Designing a minibinder for an Anaerofustis acetyltransferase

The target is a GNAT family acetyltransferase from Anaerofustis.

Target sequence: MIIKKADKSDIKELKDIRIKFLKYEFKETIKNNESNIKRELLSYFKEHLNKDFYAYIALEGNKIISSAFISISNMPSGVNFINGKIGTVLNVFTVEDFRRQGIAKKLTEKLIEDASYINLDYIELNSTKEGYELYNKLGFKEIKTNYVPMKYDFNNK

Starting binder sequence: DDEDGVSFVVQVSPDKTLYVIFERDDDNDDLYFLVIFTNDDNSDNDAELVISREEFLLLVSFLRSLQ

Folding the sequences together gives this model.
């Protein structure tokens, strides 16, 4: 098993592990859009990998069996984010046969370590119930806010 | 689906690498995604094609004839 930061040679496998994650989280909901999502993923990784998107992966042979992604956003400076750079962690996922071996923890630890060198104000994520204890032990804390999240959906008219 | 595609890395020179992704379109069994790019971050030199299996085999045959 090899643990590394992904490069362009990994893009097909990054697409594959993203699709596995989406099917796990959303079951059948991607079924009608899978081909379009695959094309968009290949284009996205080609354009963004190691620029403003990074992936930490565990490989067994030529297959990604565990992943942790981070996307970097730039925004106007603010009191609590002076650098205007925020990381969003996503796609923390391990295929079933490799779960409960601490692999996701190792990947997320490497992600956090590397993120400390790139001048981010903070990193954030949305945790599942199952992931909460992992992230809490890694130093993530639940966000307390008076803001209500809202969405305007252009696709569900 | 397990044989839905392959990827290659071709080292053209010490500082130039070519990446190739070839993958079947899940929505159309006769169509494939062919994505070709380099280690250059400039996307102007990239190729993204949706082609049939027959078209891909013709392309391969043509490229072999140039050798």
């Amino acid at each position: 098993m090899i643990i590394k930061k992904a490069d362009k040679s990994d893009i097909k496998e990054l697409k594959d592990i993203r699709i596995k994650f989406l099917k796990y989280e959303f079951k059948e909901t991607i079924k009608n859009n899978e081909s379009n999502i695959k094309r968009e993923l290949l284009s996205y990784f080609k354009e963004h990998l190691n620029k403003d998107f990074y992936a930490y992966i565990a490989l067994e042979g030529n297959k990604i069996i565990s992943s942790a992604f981070i996307s970097i956003s730039n925004m106007p400076s603010g009191v609590n984010f002076i650098n205007g750079k925020i990381g969003t962690v996503l796609n923390v996922f391990t295929v079933e046969d490799f779960r409960r071996q601490g692999i996701a923890k190792k990947l997320t630890e490497k992600l956090i370590e590397d993120a400390s060198y790139i001048n981010l104000d903070y990193i954030e994520l949305n945790s599942t119930k199952e992931g909460y204890e992992l992230y809490n032990k890694l130093g993530f804390k639940e966000i307390k806010t008076n803001y209500v999240p809202m969405k305007y959906d252009f696709n569900n008219k | 689906d397990d044989e839905d595609g392959v990827s290659f890395v071709v080292q053209v020179s010490p500082d130039k690498t070519l990446y190739v992704i070839f993958e079947r379109d899940d929505d159309n069994d006769d169509l494939y995604f062919l994505v070709i790019f380099t280690n250059d971050d400039n996307s102007d030199n990239d190729a993204e094609l949706v082609i049939s299996r027959e078209e891909f085999l013709l392309l391969v045959s043509f490229l072999r004839s140039l050798q």

All structures and binding changes described here are computed predictions, not laboratory measurements.

1. What happens when the starting binder receives E23D, in its second strand, and D26S, in the following loop? Result: The pair is predicted to be advantageous and becomes the working design. The starting binder has no reliable pose, whereas this variant settles onto the target. Its Asp23 forms a salt bridge with target Lys15, despite lying near the like charge of target Asp16, and its Ser26 hydrogen-bonds to target Lys38. Both interactions suit a lysine-rich surface, but neither mutation can be credited alone.

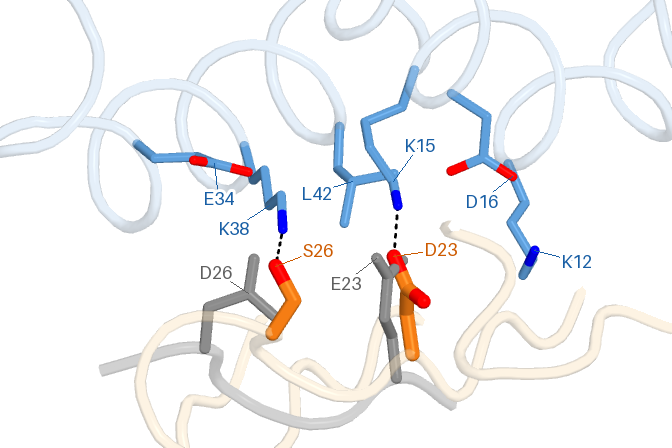
E23D and D26S near target Lys15, Asp16 and Lys38, with old side chains in gray, new ones in orange and target residues in blue. Each close-up shows one of several predicted models, with close polar atoms joined by dashes; the text goes by what most predictions agree on, which may be fewer bonds.

2. How does Y19E, in the second strand, compare with the working design? Result: It brings a large predicted loss. Binder Tyr19 rests against target Lys8 and Ser9, and with glutamate the model finds no dependable pose. An acid might seem a natural partner for lysine, but the broad aromatic ring probably supplies packing that a charge cannot replace.

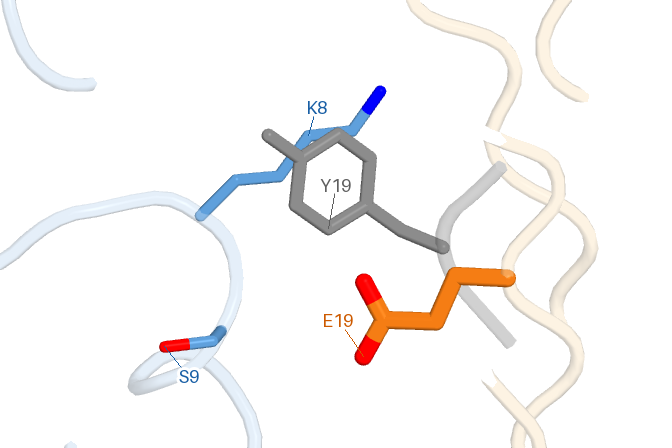
Y19E with target Lys8 and Ser9.

3. What follows from combining the loop mutation S26D with E48A in the fourth strand? Result: The variant is inferior by the score, and its placement becomes uncertain. In the working design, Ser26 hydrogen-bonds to target Lys38 and Glu48 pairs with target Lys46. Alanine cannot make that salt bridge, which is a plausible cost, although the change at position 26 may also contribute.

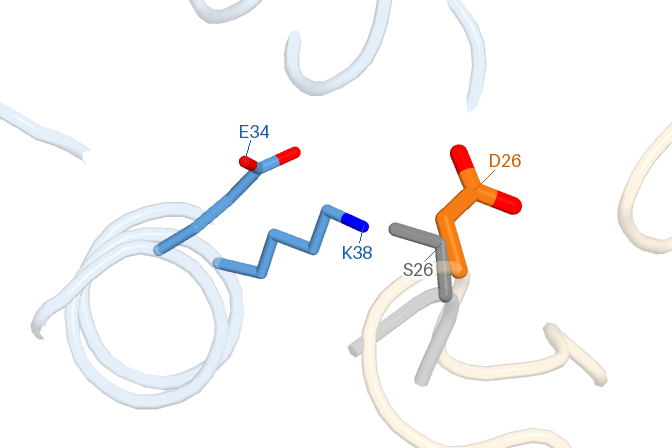
S26D with target Glu34 and Lys38.

4. What is the effect of D29P in a loop, V35M in the third strand and V50F in the fourth? Result: Together they are predicted to strengthen binding, and all three enter the working design. The binder's short valines only graze target Leu42 and Arg39. Now its Met35 packs against target Leu42 and Lys46, and its Phe50 against target Arg39, suggesting that larger side chains fill the gaps. Binder position 29 has no lasting contact before or after. Binder Ser26 also comes to rest on target Ser35, whose backbone loses a hydrogen bond from binder Asp27. The individual contributions remain unresolved.

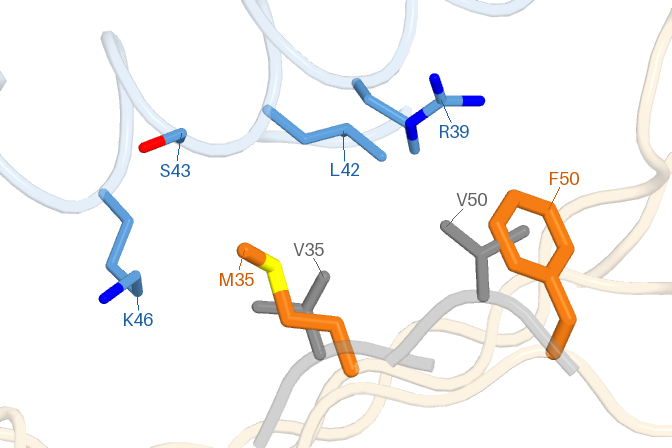
V35M and V50F with target Arg39, Leu42, Ser43 and Lys46.

5. Does V9T, in the first strand, make a difference? Result: It is predicted to be tolerated, with essentially no change, and Val9 stays. The binder's valine packs against target Ser9, while the similarly shaped but more polar threonine only brushes it. That contact appears to contribute little.

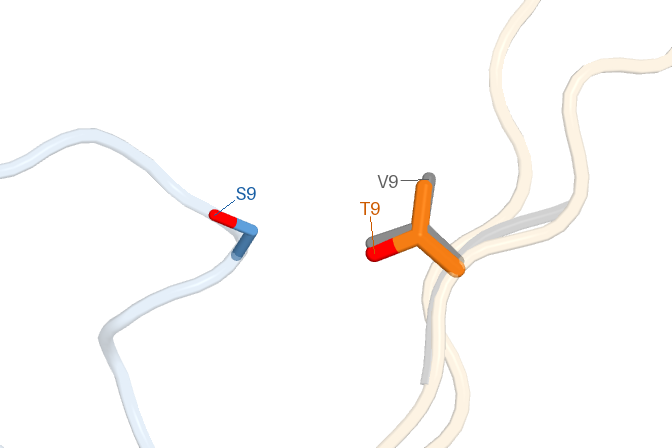
V9T with target Ser9.

6. How do V9R, D23E and M35F, spread across three strands, fare together? Result: They are predicted to weaken binding. Binder Arg9 has only a glancing contact with target Ser9. Binder Glu23 keeps the salt bridge to target Lys15, and Phe35 touches target Leu42 and Lys46 as methionine does. These small differences leave the loss unexplained, though adding a positive charge near a lysine-rich surface may be unfavorable.

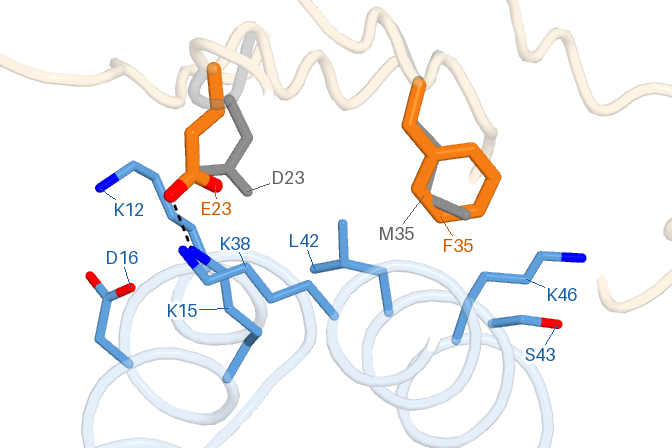
D23E and M35F with target Lys15, Asp16, Leu42 and Lys46.

7. What about I21L with D23E, both in the second strand? Result: The combination is predicted to be severely damaging, and no convincing pose remains. In the working design, Ile21 packs against target Ile11 and Lys12, while Asp23 pairs with target Lys15. Since variant 6 holds a pose with Glu23, suspicion falls on leucine, which branches differently from isoleucine and may fit less well. It is not tested alone, however.

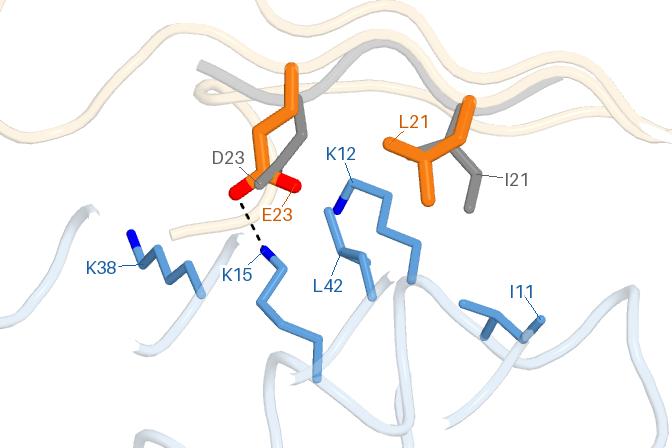
I21L and D23E with target Ile11, Lys12 and Lys15.

8. How does the binder respond to D2E, near its amino terminus, and S7N, in the first strand? Result: There is a predicted loss, and the pose is no longer well defined. Binder Asp2 has no persistent target contact, whereas Ser7 sits against target Lys12. The bulkier asparagine may crowd that spot, but the two mutations cannot be separated.

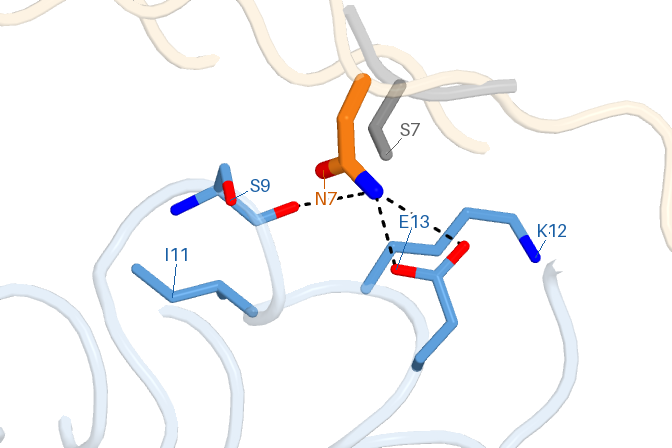
S7N with target Ser9, Ile11, Lys12 and Glu13.

9. What comes of R24L, in the second strand, with D27Q in the next loop? Result: This variant is inferior to the working design by the score. Binder Arg24 lightly touches target Lys38, and leucine loses that contact. Binder Asp27 rests on target Ser35, whereas the longer glutamine reaches target Glu34 and hydrogen-bonds to the backbone of target Lys31. Binder Ser26 also stops packing on target Ser35. The new contacts apparently do not compensate for the disturbed ones.

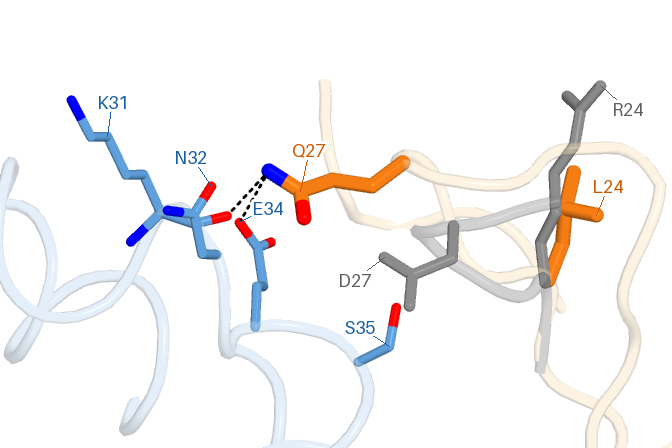
R24L and D27Q with target Lys31, Glu34 and Ser35.

10. What is the outcome of F37R and F50Y, in the third and fourth strands? Result: Binding is predicted to weaken sharply, with no reliable pose. Binder Phe37 nestles among target Lys8, Ile11 and Lys46, and Phe50 lies on target Arg39. Arginine at 37 would put a positive charge between lysines in place of a nonpolar ring. That seems more disruptive than adding a hydroxyl at 50, though either could matter.

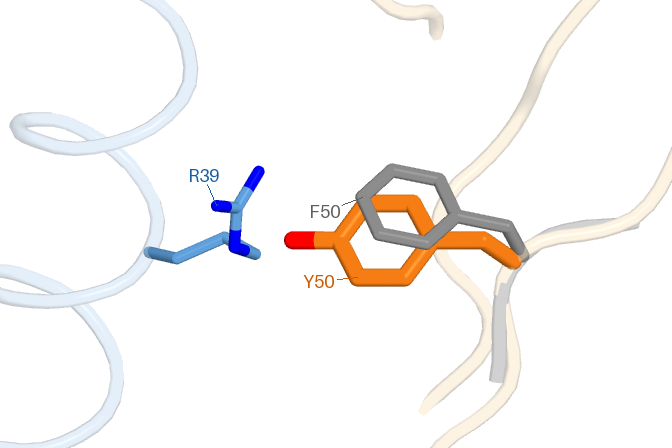
F50Y with target Arg39, the variant laid onto the earlier design's pose.

11. What does S61A, in the binder's helix, do? Result: It is predicted to be neutral and is not adopted. Neither serine nor alanine makes a sustained contact with the target, so a small substitution here probably leaves the interface alone.

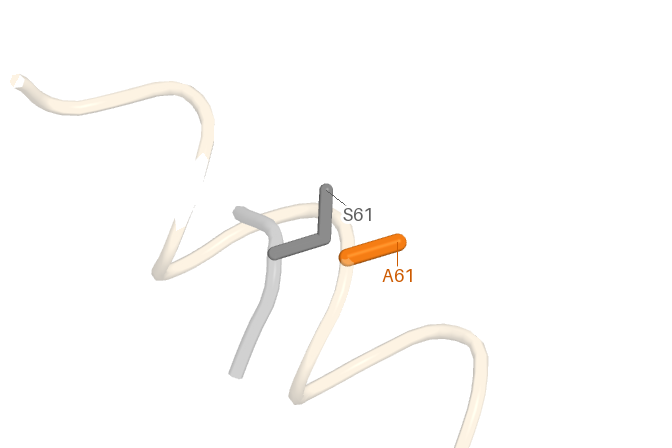
S61A, with no target residue close enough to be drawn.

12. How does D23G fare in the second strand? Result: This single mutation produces a large predicted loss, and the binder no longer docks with confidence. Glycine removes the carboxylate that pairs with target Lys15, and its flexibility may also loosen the strand. Any relief from repulsion by target Asp16 seems far too small to compensate.

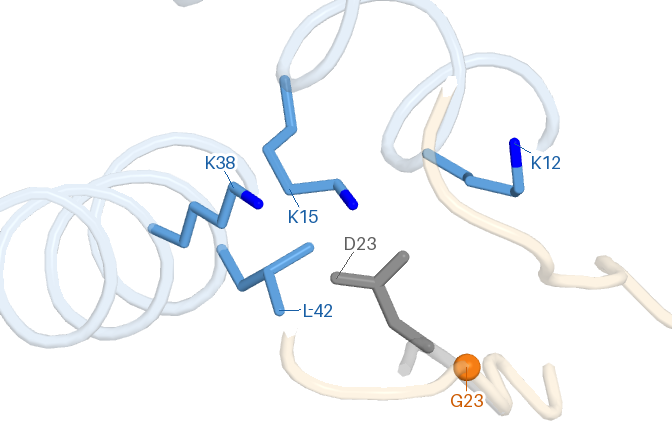
D23G with target Lys12, Lys15, Lys38 and Leu42.

13. What does the third-strand mutation F37S do to the interface? Result: It is predicted to be highly damaging and leaves the pose undetermined. A small, polar serine cannot cover target Ile11 and the hydrocarbon stems of target Lys8 and Lys46 as phenylalanine does. With no other mutation present, this is direct evidence that the prediction depends on binder Phe37.

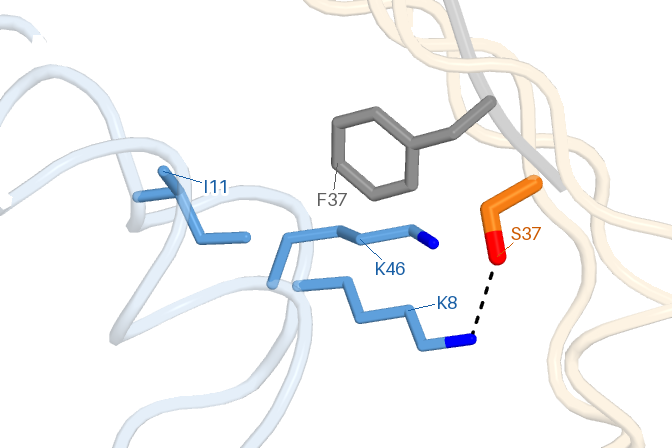
F37S with target Lys8, Ile11 and Lys46.

14. Where does D23E combined with F50R leave the design? Result: The pair is predicted to weaken binding. Binder Glu23 retains the bridge to target Lys15, but at position 50, packing on target Arg39 gives way to two positive charges side by side. Binder Asp4 gains a salt bridge to target Lys38, binder Ser26 packs on that lysine, and binder Asp27 regains its hydrogen bond to the backbone of target Ser35. Repulsion may outweigh these additions, although Glu23 could share the blame.

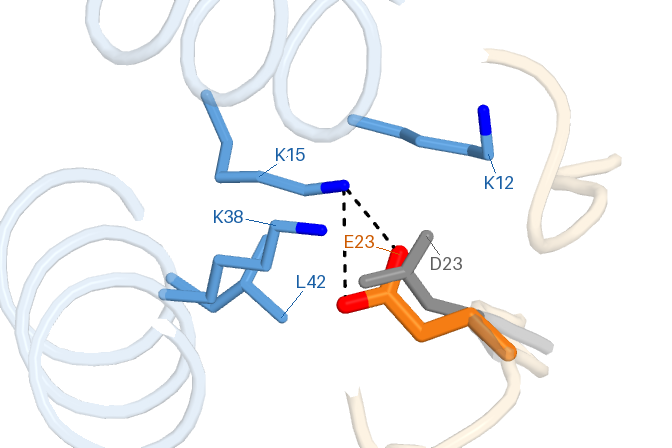
D23E with target Lys12, Lys15, Lys38 and Leu42.

15. What happens with three strand mutations, Y19I, F37L and F50K? Result: The variant is far inferior by the score and lacks a trustworthy pose. It gives up the rings of binder Tyr19, against target Lys8 and Ser9, Phe37, against target Lys8, Ile11 and Lys46, and Phe50, against target Arg39. Smaller aliphatic residues probably cover less surface, and lysine could repel the arginine, but their shares are unknown.

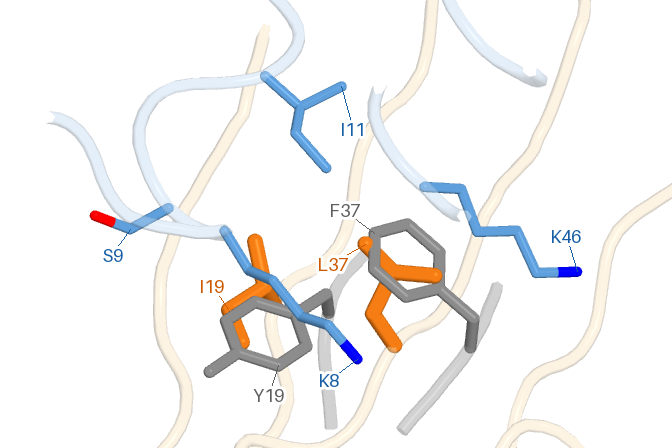
Y19I and F37L with target Lys8, Ser9, Ile11 and Lys46.

16. Does the loop mutation N39D alter the picture? Result: It is predicted to be tolerated without a clear gain, so Asn39 remains. Both binder side chains only skim target Lys8. The added negative charge forms no salt bridge, which may be why it makes so little difference.

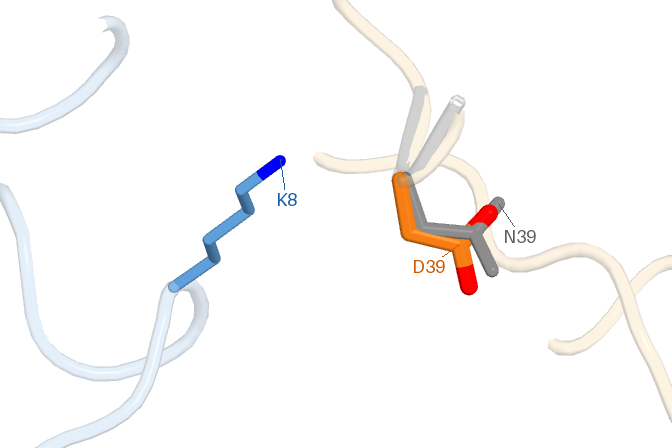
N39D with target Lys8.

17. What is the effect of L49E, in the fourth strand? Result: It gives a large predicted gain and joins the working design. Neither leucine nor glutamate maintains contact with the target, and the change seen elsewhere is a hydrogen bond from the backbone of binder Arg24 to target Lys38. The contacts do not readily explain so large an effect. Glutamate might help the sheet settle, or add longer-range attraction to the positively charged site.

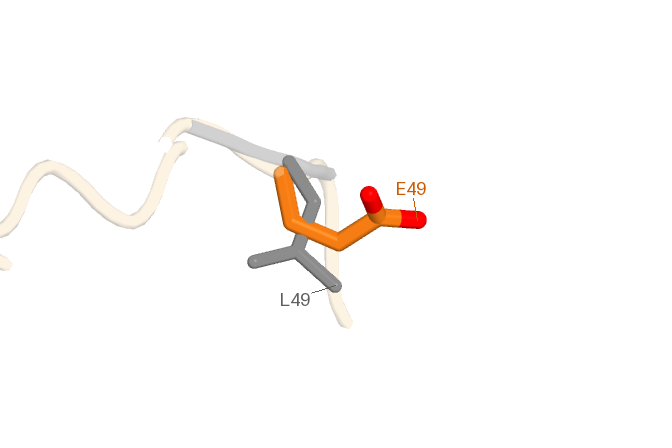
L49E, with no target residue close enough to be drawn.

18. How do D23E and S26D perform in the working design that now carries Glu49? Result: They are predicted to be damaging. Binder Glu23 bridges to target Lys38 as well as Lys15. Binder Asp26 also pairs with target Lys38 and hydrogen-bonds to target Ser35, but it sets a negative charge beside target Glu34, where serine offers a hydrogen bond. Binder Thr38 gains a backbone hydrogen bond to target Lys8, while binder Arg24 loses its bond to target Lys38 and binder Asp27 leaves target Ser35. Repulsion and rearrangement may cost more than the extra salt bridges return.

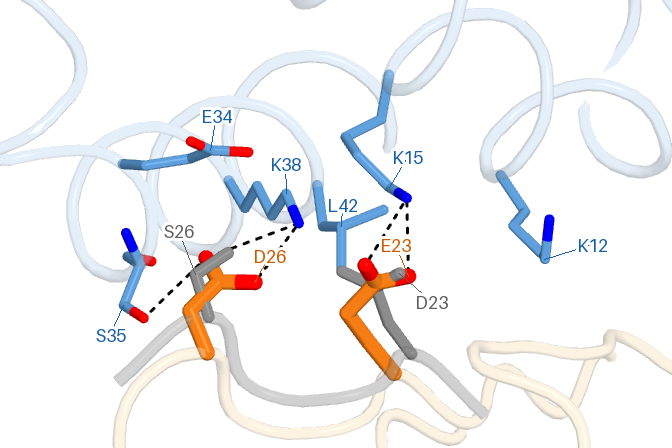
D23E and S26D with target Lys15, Glu34, Ser35 and Lys38.

19. What follows from D23Y and R24I in the second strand, with F37L in the third? Result: The predicted loss is large. Binder Tyr23 packs on target Lys15, Lys38 and Leu42 but makes no salt bridge, Ile24 loses the backbone hydrogen bond to target Lys38, and Leu37 keeps target Lys8 and Lys46 but misses Ile11. Binder Ile21 also slips off target Lys12 and Leu42, and binder Ser26 loses its bond to target Glu34. Binder Asp4 now bridges to target Lys15 and Lys38, close to target Asp16, but apparently cannot offset this widespread disruption.

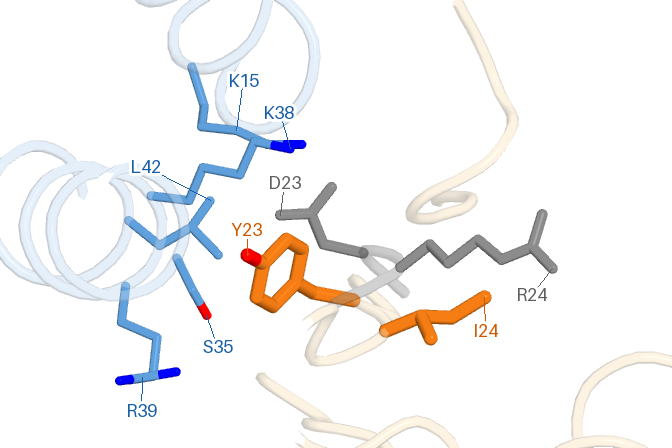
D23Y and R24I with target Lys15, Lys38 and Leu42.

The best design is variant 17, which carries E23D, D26S, D29P, V35M, L49E and V50F. It has a confidently modelled interface and is far superior to the starting binder by the score.

Final binder sequence: DDEDGVSFVVQVSPDKTLYVIFDRDSDNPDLYFLMIFTNDDNSDNDAEEFISREEFLLLVSFLRSLQ

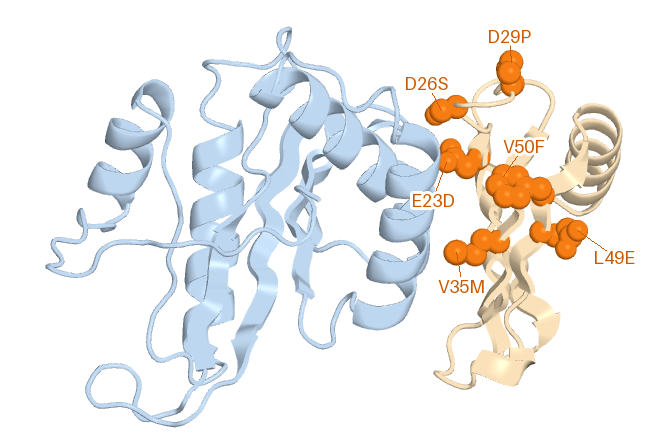
The final complex, with the target in pale blue, the binder in pale orange and side chains that differ from the start as orange spheres.

For this target, the predictions favor a sheet that lays bulky, largely nonpolar side chains across the target's helices. Single mutations support aromatic residues at binder positions 19 and 37: tyrosine against target Lys8 and Ser9, and phenylalanine against target Lys8, Ile11 and Lys46. Less directly, the results favor binder Ile21 against target Ile11, Lys12 and Leu42, binder Met35 against target Leu42, and binder Phe50 against target Arg39. Binder Phe33, never varied, also covers target Arg39 and Leu42.

Around this packing, the predictions favor well-placed acids. Binder Asp23 pairs with target Lys15, binder Asp41 with target Lys8 and Lys51, and binder Asp46 and Glu48 with target Lys46. Small polar residues suit the remaining spots, with binder Ser26 beside target Glu34 and Lys38, and binder Ser7 beside target Lys12. Glutamate is strongly preferred to leucine at binder position 49 despite making no direct contact, while conservative changes at 9, 39 and 61 matter little.

The predictions argue against giving up the aromatic rings or the acid at binder position 23. Variants that introduce positive charge at 9, 37 or 50, glutamate at 23 or aspartate at 26 also rank lower, though always with other mutations present. Extra salt bridges do not by themselves ensure a predicted gain.